Q: How can an antibody cover a greasy patch while also satisfying the charged side chains and exposed backbone around it? That is the problem posed by this site, formed from helices and strands of a DUF3887 domain-containing protein from an unclassified Rhodanobacter.

Target: MSSKLLDDLDHGQYAAAGADFDTKMKVLTPERLQSFWEKLPERWGALGARDNARLVQKDGNDIVVTPLHFGDKVANAVVVCTPAGQISGFHVFLQP

Starting Fv: VH: QVQLQQPGAELVKPGASVKLSCKASGYNLLALIFNWVKQRPGQGLEWIGNIFPVLGIAHYNEKFKNKATLTVDTSSSTAYMQLSSLTSDDSAVYYCANALLFFYYWGQGTLVTVSA VL: DIVMTQAAPSVPVTPGESVSISCRSSKSLDEDDPFGDLYWFLQRPGQSPQLLIYRISDRFSGVPDRFSGSGSGTAFTLRISRVEAEDVGVYYCLQSTSSPATFGAGTKLELK

Predicted complex (target, then binder):
């Protein structure tokens, strides 16, 4: 689920990327996802490799954290997956 | 839309502590980041810190690091800020503001009055 | 800490005029966080702040298009064309690219 979201974003498939969003997450339209995602390498450097994802389980949700390399910066992509198989959260945070 | 509920007012004595609440409704708490902001009467806004419930991580403005403690109760979708060792300088409106990605939603604020 | 300076503490305006509100940062904001490196908020009298502009120039949902943001580096501007009475209040810029997040001191928009 989270790797599909990130793969779709990497390949410019912004409508497909949001396919598993829950109802409230759909405020992130394909245009908003595109604007957000394409800004990251402008600000942080070219997107490179992903490190291995790690899974945290909390309150019945799967939280998948994937380190992303942008030039010499590293950011954590955090995806919240509900028991129903929907994405209810998506964040990208620059590591300190 | 995310909605944030804060109590309207708290009256407290100097030297005491108070625990302010911010209840998020209509959304998964783990998708949100809770920011706390202070505004003294007739003054501007100061960022106190935030808490990221999904990882349980809080960040503080150094100015407030010994004054404020941020926590979250994910089962009740409520974030808390505890203010300790209250003085008259702590009398202010305290806002919670949630970020969902780059969208900020504000609560109505809690007026804290520190009075003997 | 990044200091955000709003040089004008107040701006008197007549309804229908256009106005610009300035915000300057003590360091360039170009570098760290594409999510919300500069925001503009309006606080109307007796209300909590509300988001107008995020990422320097993007209008939040429901914000009229007479509000626009611009800028880069250390200099940022909120423009309000054809000011209406409901636009009265205090406008704050906020940077969140560097911890701690910091607000400007605010610029009060007043009717003449």
């Amino acid at each position: 689920m989270s790797s599909k979201l990130l793969d779709d974003l990497d390949h410019g498939q912004y409508a497909a990327a949001g396919a598993d969003f829950d109802t409230k997450m759909k405020v992130l339209t394909p245009e908003r996802l595109q604007s957000f995602w394409e800004k990251l390498p402008e600000r942080w450097g070219a997107l490179g490799a992903r490190d291995n994802a790690r899974l945290v389980q909390k309150d019945g949700n799967d939280i998948v954290v994937t380190p992303l390399h942008f030039g010499d910066k590293v950011a954590n992509a955090v995806v919240v997956c509900t028991p129903a198989g929907q994405i209810s959260g998506f964040h990208v945070f620059l590591q300190p | 839309q995310v909605q944030l509920q804060q109590p309207g007012a708290e009256l407290v004595k100097p030297g005491a502590s108070v625990k302010l609440s911010c209840k998020a409704s209509g959304y998964n708490l783990l998708a949100l980041i809770f920011n706390w902001v202070k505004q003294r009467p007739g003054q501007g806004l100061e960022w106190i810190g935030n808490i990221f419930p999904v990882l349980g991580i809080a960040h503080y403005n150094e100015k407030f690091k010994n004054k404020a403690t941020l926590t979250v109760d994910t089962s009740s979708s409520t974030a808390y800020m505890q203010l300790s060792s209250l003085t008259s300088d702590d009398s202010a409106v305290y806002y919670c503001a949630n970020a969902l990605l780059f969208f900020y939603y504000w609560g109505q604020g809690t007026l804290v009055t520190v009075s003997a | 800490d990044i200091v955000m300076t709003q040089a004008a503490p107040s701006v008197p305006v007549t309804p229908g005029e256009s106005v610009s509100i300035s915000c300057r940062s003590s360091k360039s904001l170009d570098e760290d966080d594409p999510f919300g490196d500069l925001y503009w908020f309006l606080q109307r009298p007796g209300q909590s702040p509300q988001l107008l502009i995020y990422r320097i120039s993007d209008r939040f949902s429901g914000v009229p298009d007479r509000f626009s943001g611009s800028g880069s580096g250390t200099a940022f501007t909120l423009r309000i064309s054809r000011v209406e009475a409901e636009d009265v209040g205090v406008y704050y810029c906020l940077q969140s690219t560097s911890s701690p997040a910091t607000f400007g001191a605010g610029t009060k928009l007043e009717l003449k």

A: All structures and binding effects discussed here are computed predictions, not measurements. Numbering is sequential along each chain. Antibody residues are marked heavy or light, and unmarked residues belong to the target.

Q: What does heavy L32I/light R55W do?

A: It is about level with the start by the score and is not kept. Light W55 trades a hydrogen bond to S35 for packing against S35, F36 and K39, while heavy position 32 only grazes H91 either way.

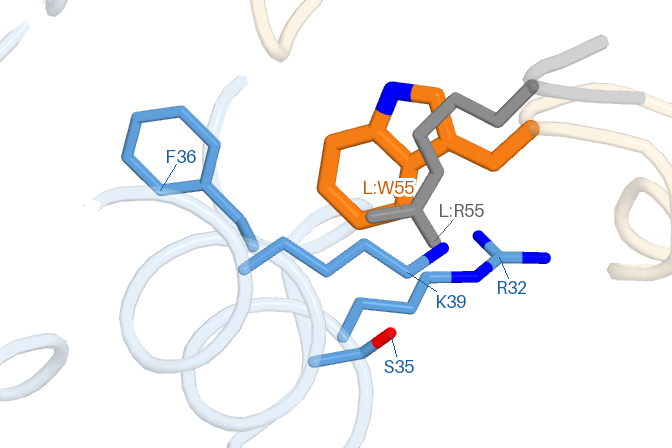
Light R55W is shown near R32, S35, F36 and K39, with the old side chain gray, the new one orange and target residues blue. These views use one predicted model apiece and draw its polar contacts as dashes; the discussion ignores those that don't recur across predictions.

Q: And heavy A31S/L100H?

A: The score is essentially unchanged, so the start remains the current lead. Heavy S31 hydrogen-bonds to S88, replacing a backbone bond to H91, and heavy H100 settles against M25 and G89. Lost contacts, including heavy L101 with F36, may offset these gains.

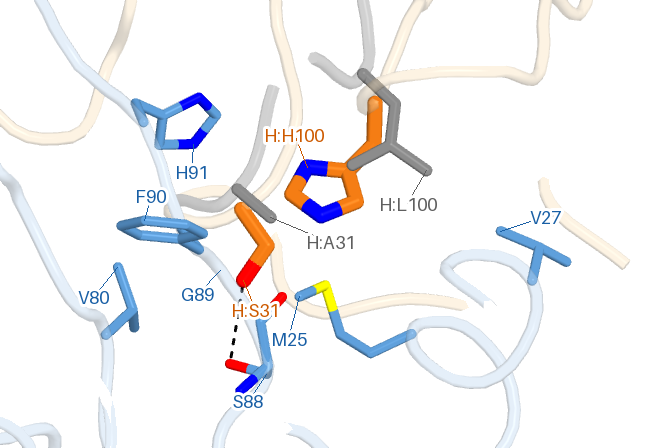
Heavy A31S/L100H is shown with M25, S88, G89 and H91.

Q: How about heavy A31Y/light D32L?

A: This variant is inferior by the score, with no reliable predicted pose. The backbone of heavy A31 bonds to H91, so tyrosine may lack room there, though the light mutation near W44 could contribute.

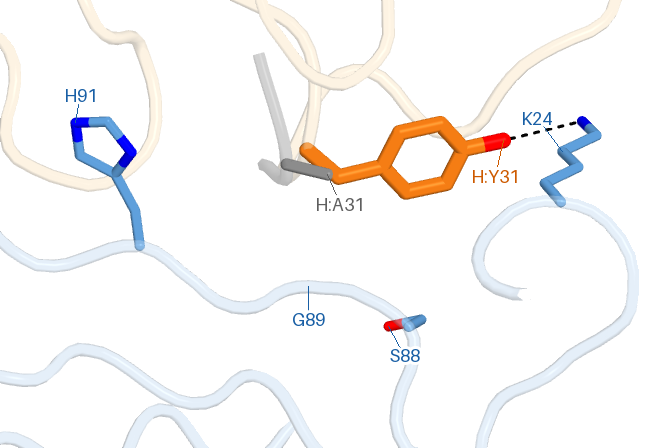
Heavy A31Y is shown with K24, S88, G89 and H91.

Q: What about heavy F103H/light P34R?

A: By the score it is inferior, and its placement is uncertain. In the current lead, heavy F103 rests on V27, L28 and R32, and light P34 on R43 and W44. Histidine is less hydrophobic, and the new arginine may repel R43.

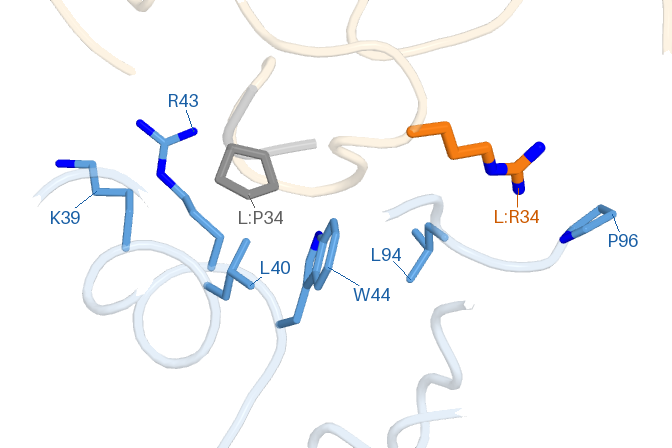
Light P34R is laid onto the earlier pose near K39, L40, R43 and W44.

Q: How does heavy P53V/L101G fare?

A: It is inferior by the score and cannot be placed confidently. Glycine removes the side chain covering L28 and F36, while losing proline may loosen the backbone that bonds to K58.

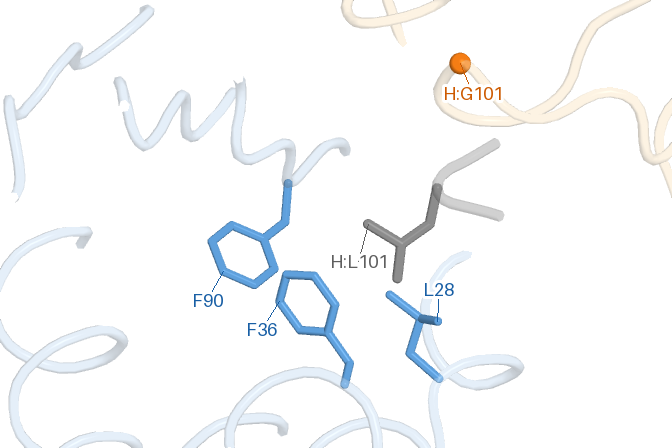
Heavy L101G is laid onto the earlier pose beside L28, F36 and F90.

Q: And heavy F103S/light S61R?

A: That too is inferior by the score, without a dependable pose. Serine is too small to replace the ring over V27 and L28, and light R61 may put positive charge near R32. Both variants lacking heavy F103 suffer, suggesting the ring matters, though neither isolates it.

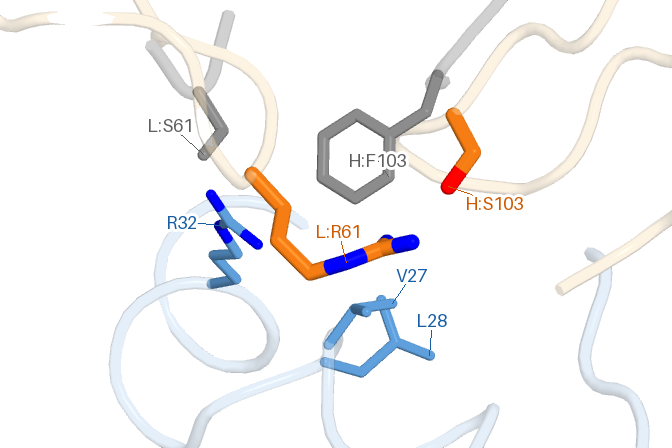
Heavy F103S/light S61R is shown with V27, L28 and R32.

Q: What happens with heavy L101G/light D33T?

A: The score marks it inferior, and its pose is unresolved. Light D33 only brushes R43 and W44, so suspicion falls on the recurring glycine, which removes packing and may make CDR-H3 too flexible.

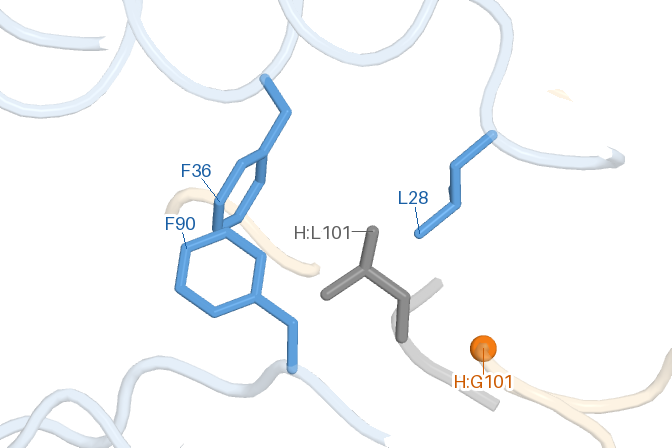
Heavy L101G is shown with L28, F36 and F90.

Q: What of heavy F52M/L55V?

A: It roughly ties by the score. Methionine keeps the contact with F93 but gives up H91, and heavy position 55 has no lasting contact before or after.

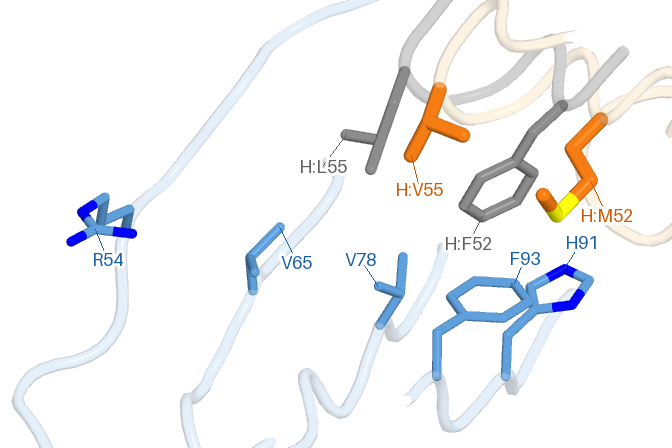
Heavy F52M/L55V is shown with V78, H91 and F93.

Q: And heavy F52Y/L101A?

A: The score hardly moves. Tyrosine preserves the aromatic packing on H91 and F93, while alanine relinquishes L28 and F36. The pose shifts and heavy F102 reaches L28, perhaps compensating.

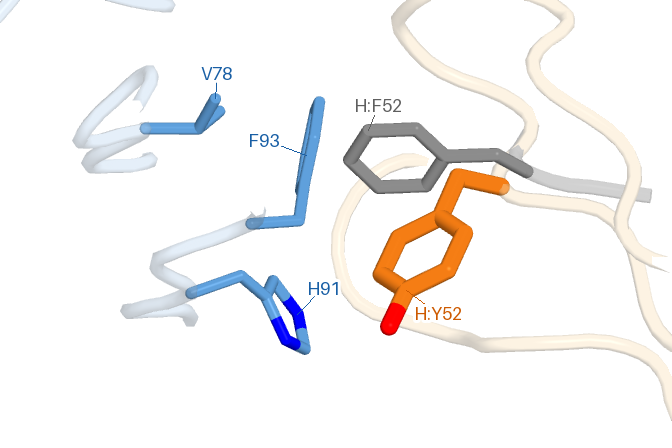
Heavy F52Y is shown with V78, H91 and F93.

Q: How does heavy P53W/light R55H compare?

A: It is comparable by the score, leaving the start as the current lead. In a shifted pose, heavy W53 lies against K58 and light H55 against R32. This packing replaces their predecessors' hydrogen bonds to K58 and S35.

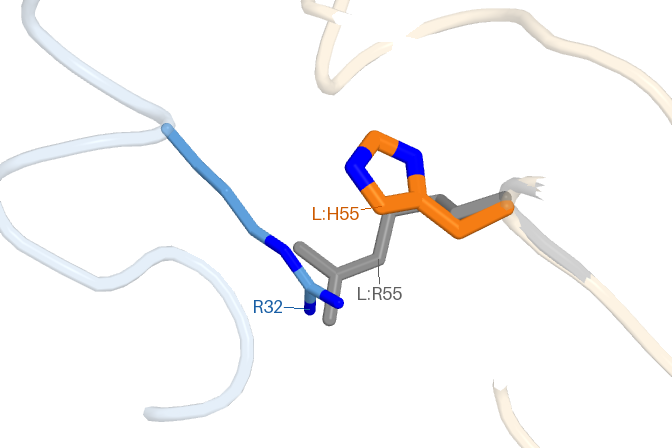
Light R55H is shown beside R32, with the old binder laid onto the new pose.

Q: What about heavy G56D/light D30L?

A: This variant is superior by the score and becomes the current lead. Where glycine scarcely reaches K58, heavy D56 forms a salt bridge, and nearby heavy V54 gains packing on H91 and F93. Light position 30 only skims R43 either way, so the charge pair is the likelier cause, though it is not isolated.

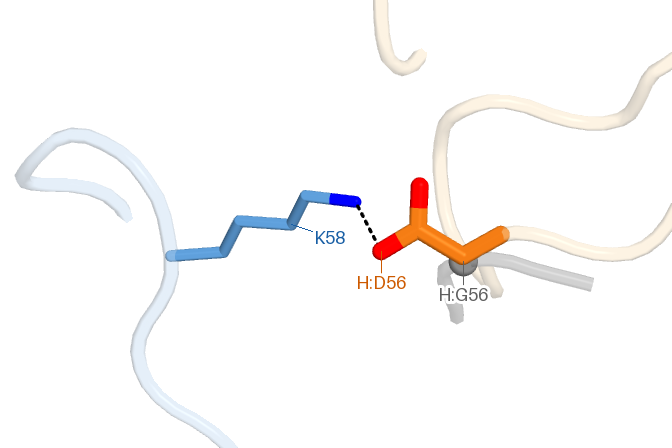
Heavy G56D is shown with K58.

Q: And heavy A31K/F102V?

A: It is far inferior by the score, with no trustworthy pose. Heavy A31 sits close to M25, S88, G89 and H91, where lysine, like tyrosine, may not fit. Valine also removes the ring that meets F36.

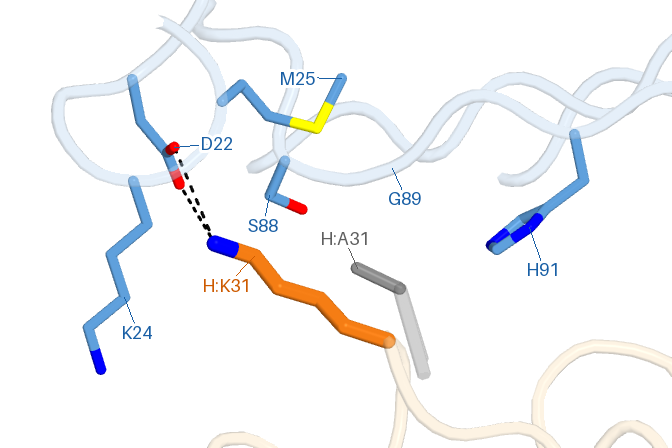
Heavy A31K is shown with M25, S88, G89 and H91.

Q: What does light D32L/F35Q do?

A: It leaves the score about even and is not carried forward. Light Q35 retains W44 and exchanges packing on F36 and V92 for a hydrogen bond to the V92 backbone, plausibly a fair trade. Light position 32 loses only a faint contact with L94.

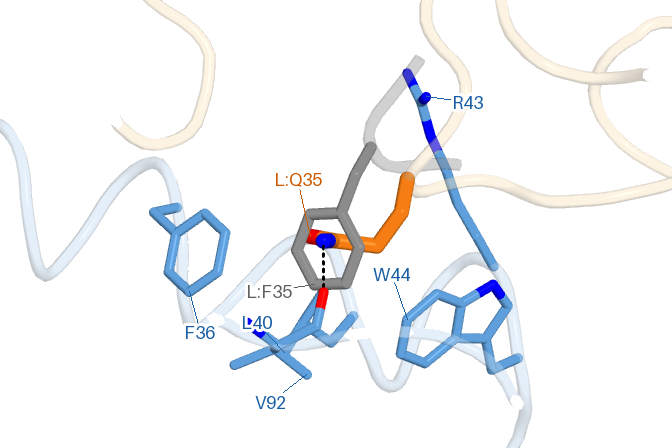
Light F35Q is shown with F36, W44 and V92.

Q: How about heavy L101Y/light E31Y?

A: By the score it is superior, and both mutations are kept. Leucine covers L28 and F36, whereas heavy Y101 spans M25, V27 and L28 and hydrogen-bonds to the F90 backbone. A ring tipped with a hydroxyl seems suited to a greasy patch beside a strand. Light Y31 also leans on R43, where glutamate has no steady contact, so either mutation may contribute.

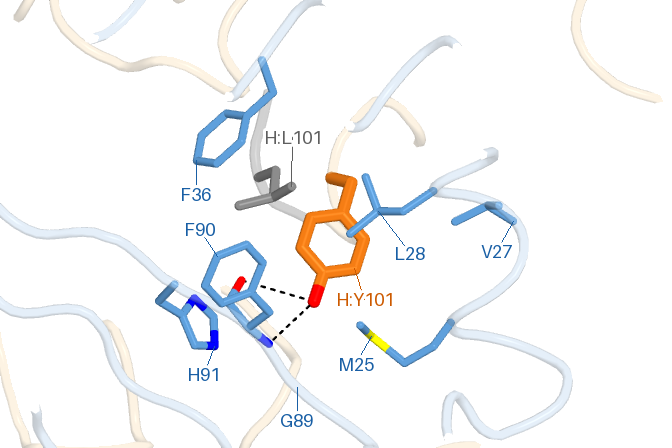
Heavy L101Y is shown with M25, V27, L28, F36 and F90.

Q: And heavy V54Y/light F35M?

A: The pair is inferior by the score. Heavy Y54 keeps I63 but leaves H91 and F93 for K58, while light position 35 moves from L28 and F36 to M25 and H91. The original shapes probably fit these hydrophobic surfaces more closely.

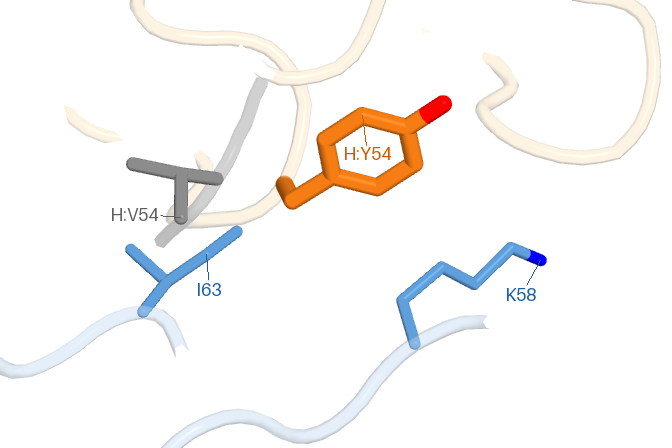
Heavy V54Y is shown with K58 and I63, with the old binder laid onto the new pose.

Q: What happens with heavy A31S/I33A?

A: It is far superior by the score and becomes the current lead. Heavy S31 turns a glancing contact into a hydrogen bond with the S88 backbone, and heavy N28 gains D22 and K24. Heavy position 33 has no steady contact before or after, so contacts do not explain its role. The same serine brings no gain alongside heavy L100H, suggesting that its surroundings matter.

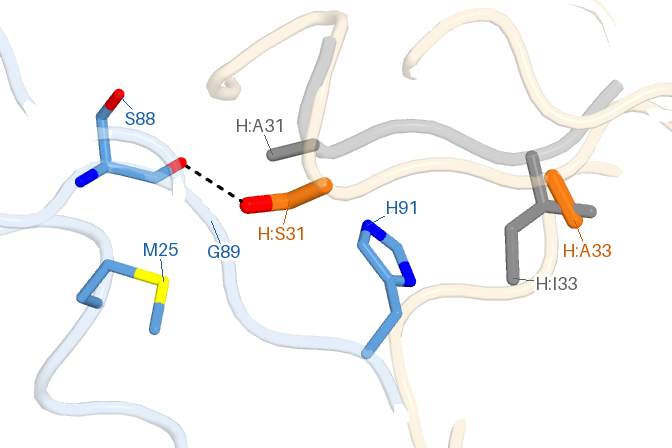
Heavy A31S/I33A is shown with M25, S88, G89 and H91.

Q: And heavy Y101L/light Y31E?

A: This reversal is far inferior by the score and is dropped. Heavy L101 holds only L28, losing M25, V27 and F90. Light E31 gives up packing on R43 and a backbone hydrogen bond to W44. That supports the tyrosine pair without separating their contributions.

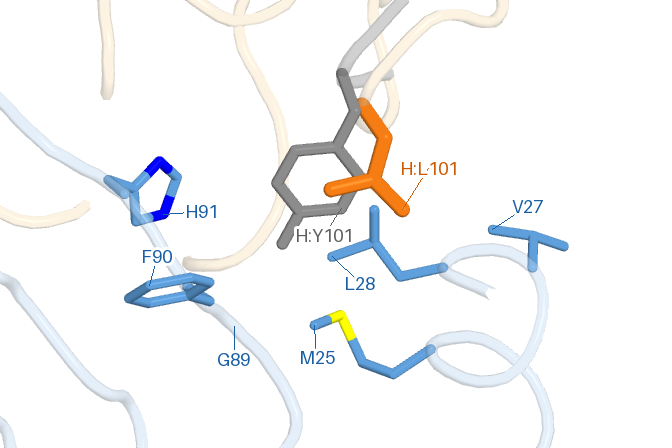
Heavy Y101L is shown with M25, V27, L28 and F90.

Q: Which design is best overall?

A: It carries heavy A31S/I33A/G56D/L101Y and light D30L/E31Y. It is far superior to the start by the score, with a confidently predicted interface.

Its sequence: VH: QVQLQQPGAELVKPGASVKLSCKASGYNLLSLAFNWVKQRPGQGLEWIGNIFPVLDIAHYNEKFKNKATLTVDTSSSTAYMQLSSLTSDDSAVYYCANALYFFYYWGQGTLVTVSA VL: DIVMTQAAPSVPVTPGESVSISCRSSKSLLYDDPFGDLYWFLQRPGQSPQLLIYRISDRFSGVPDRFSGSGSGTAFTLRISRVEAEDVGVYYCLQSTSSPATFGAGTKLELK

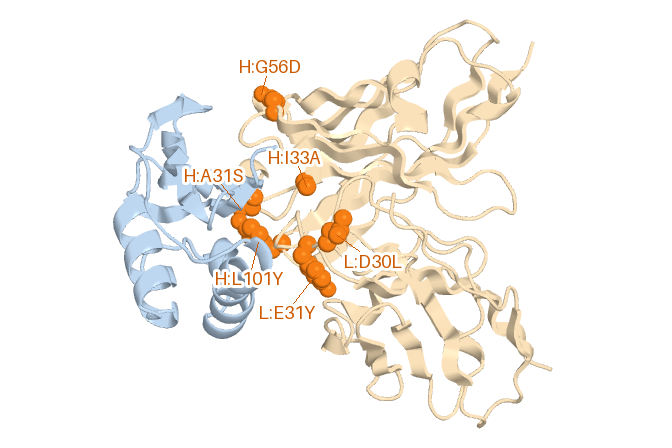
The whole complex shows the target in pale blue and the binder in pale orange, with side chains that differ from the start as orange spheres.

Q: What does this target want from a binder?

A: The predictions favor aromatic side chains over the helices: heavy Y101 across M25, V27 and L28 with a bond to the F90 backbone, heavy F102 and F103 against R32, light F35 on F36 and light Y31 on R43. Along the strands they favor compact hydrophobic packing from heavy V54, a small hydrogen-bonding residue at heavy position 31 by S88, and an acid at heavy position 56 facing K58.

They disfavor variants with bulk at heavy position 31 or 54, glycine at heavy position 101, smaller or more polar replacements for heavy F102 and F103, or arginine near R32 or R43. Because the mutations come in pairs, each preference for a single position remains an inference.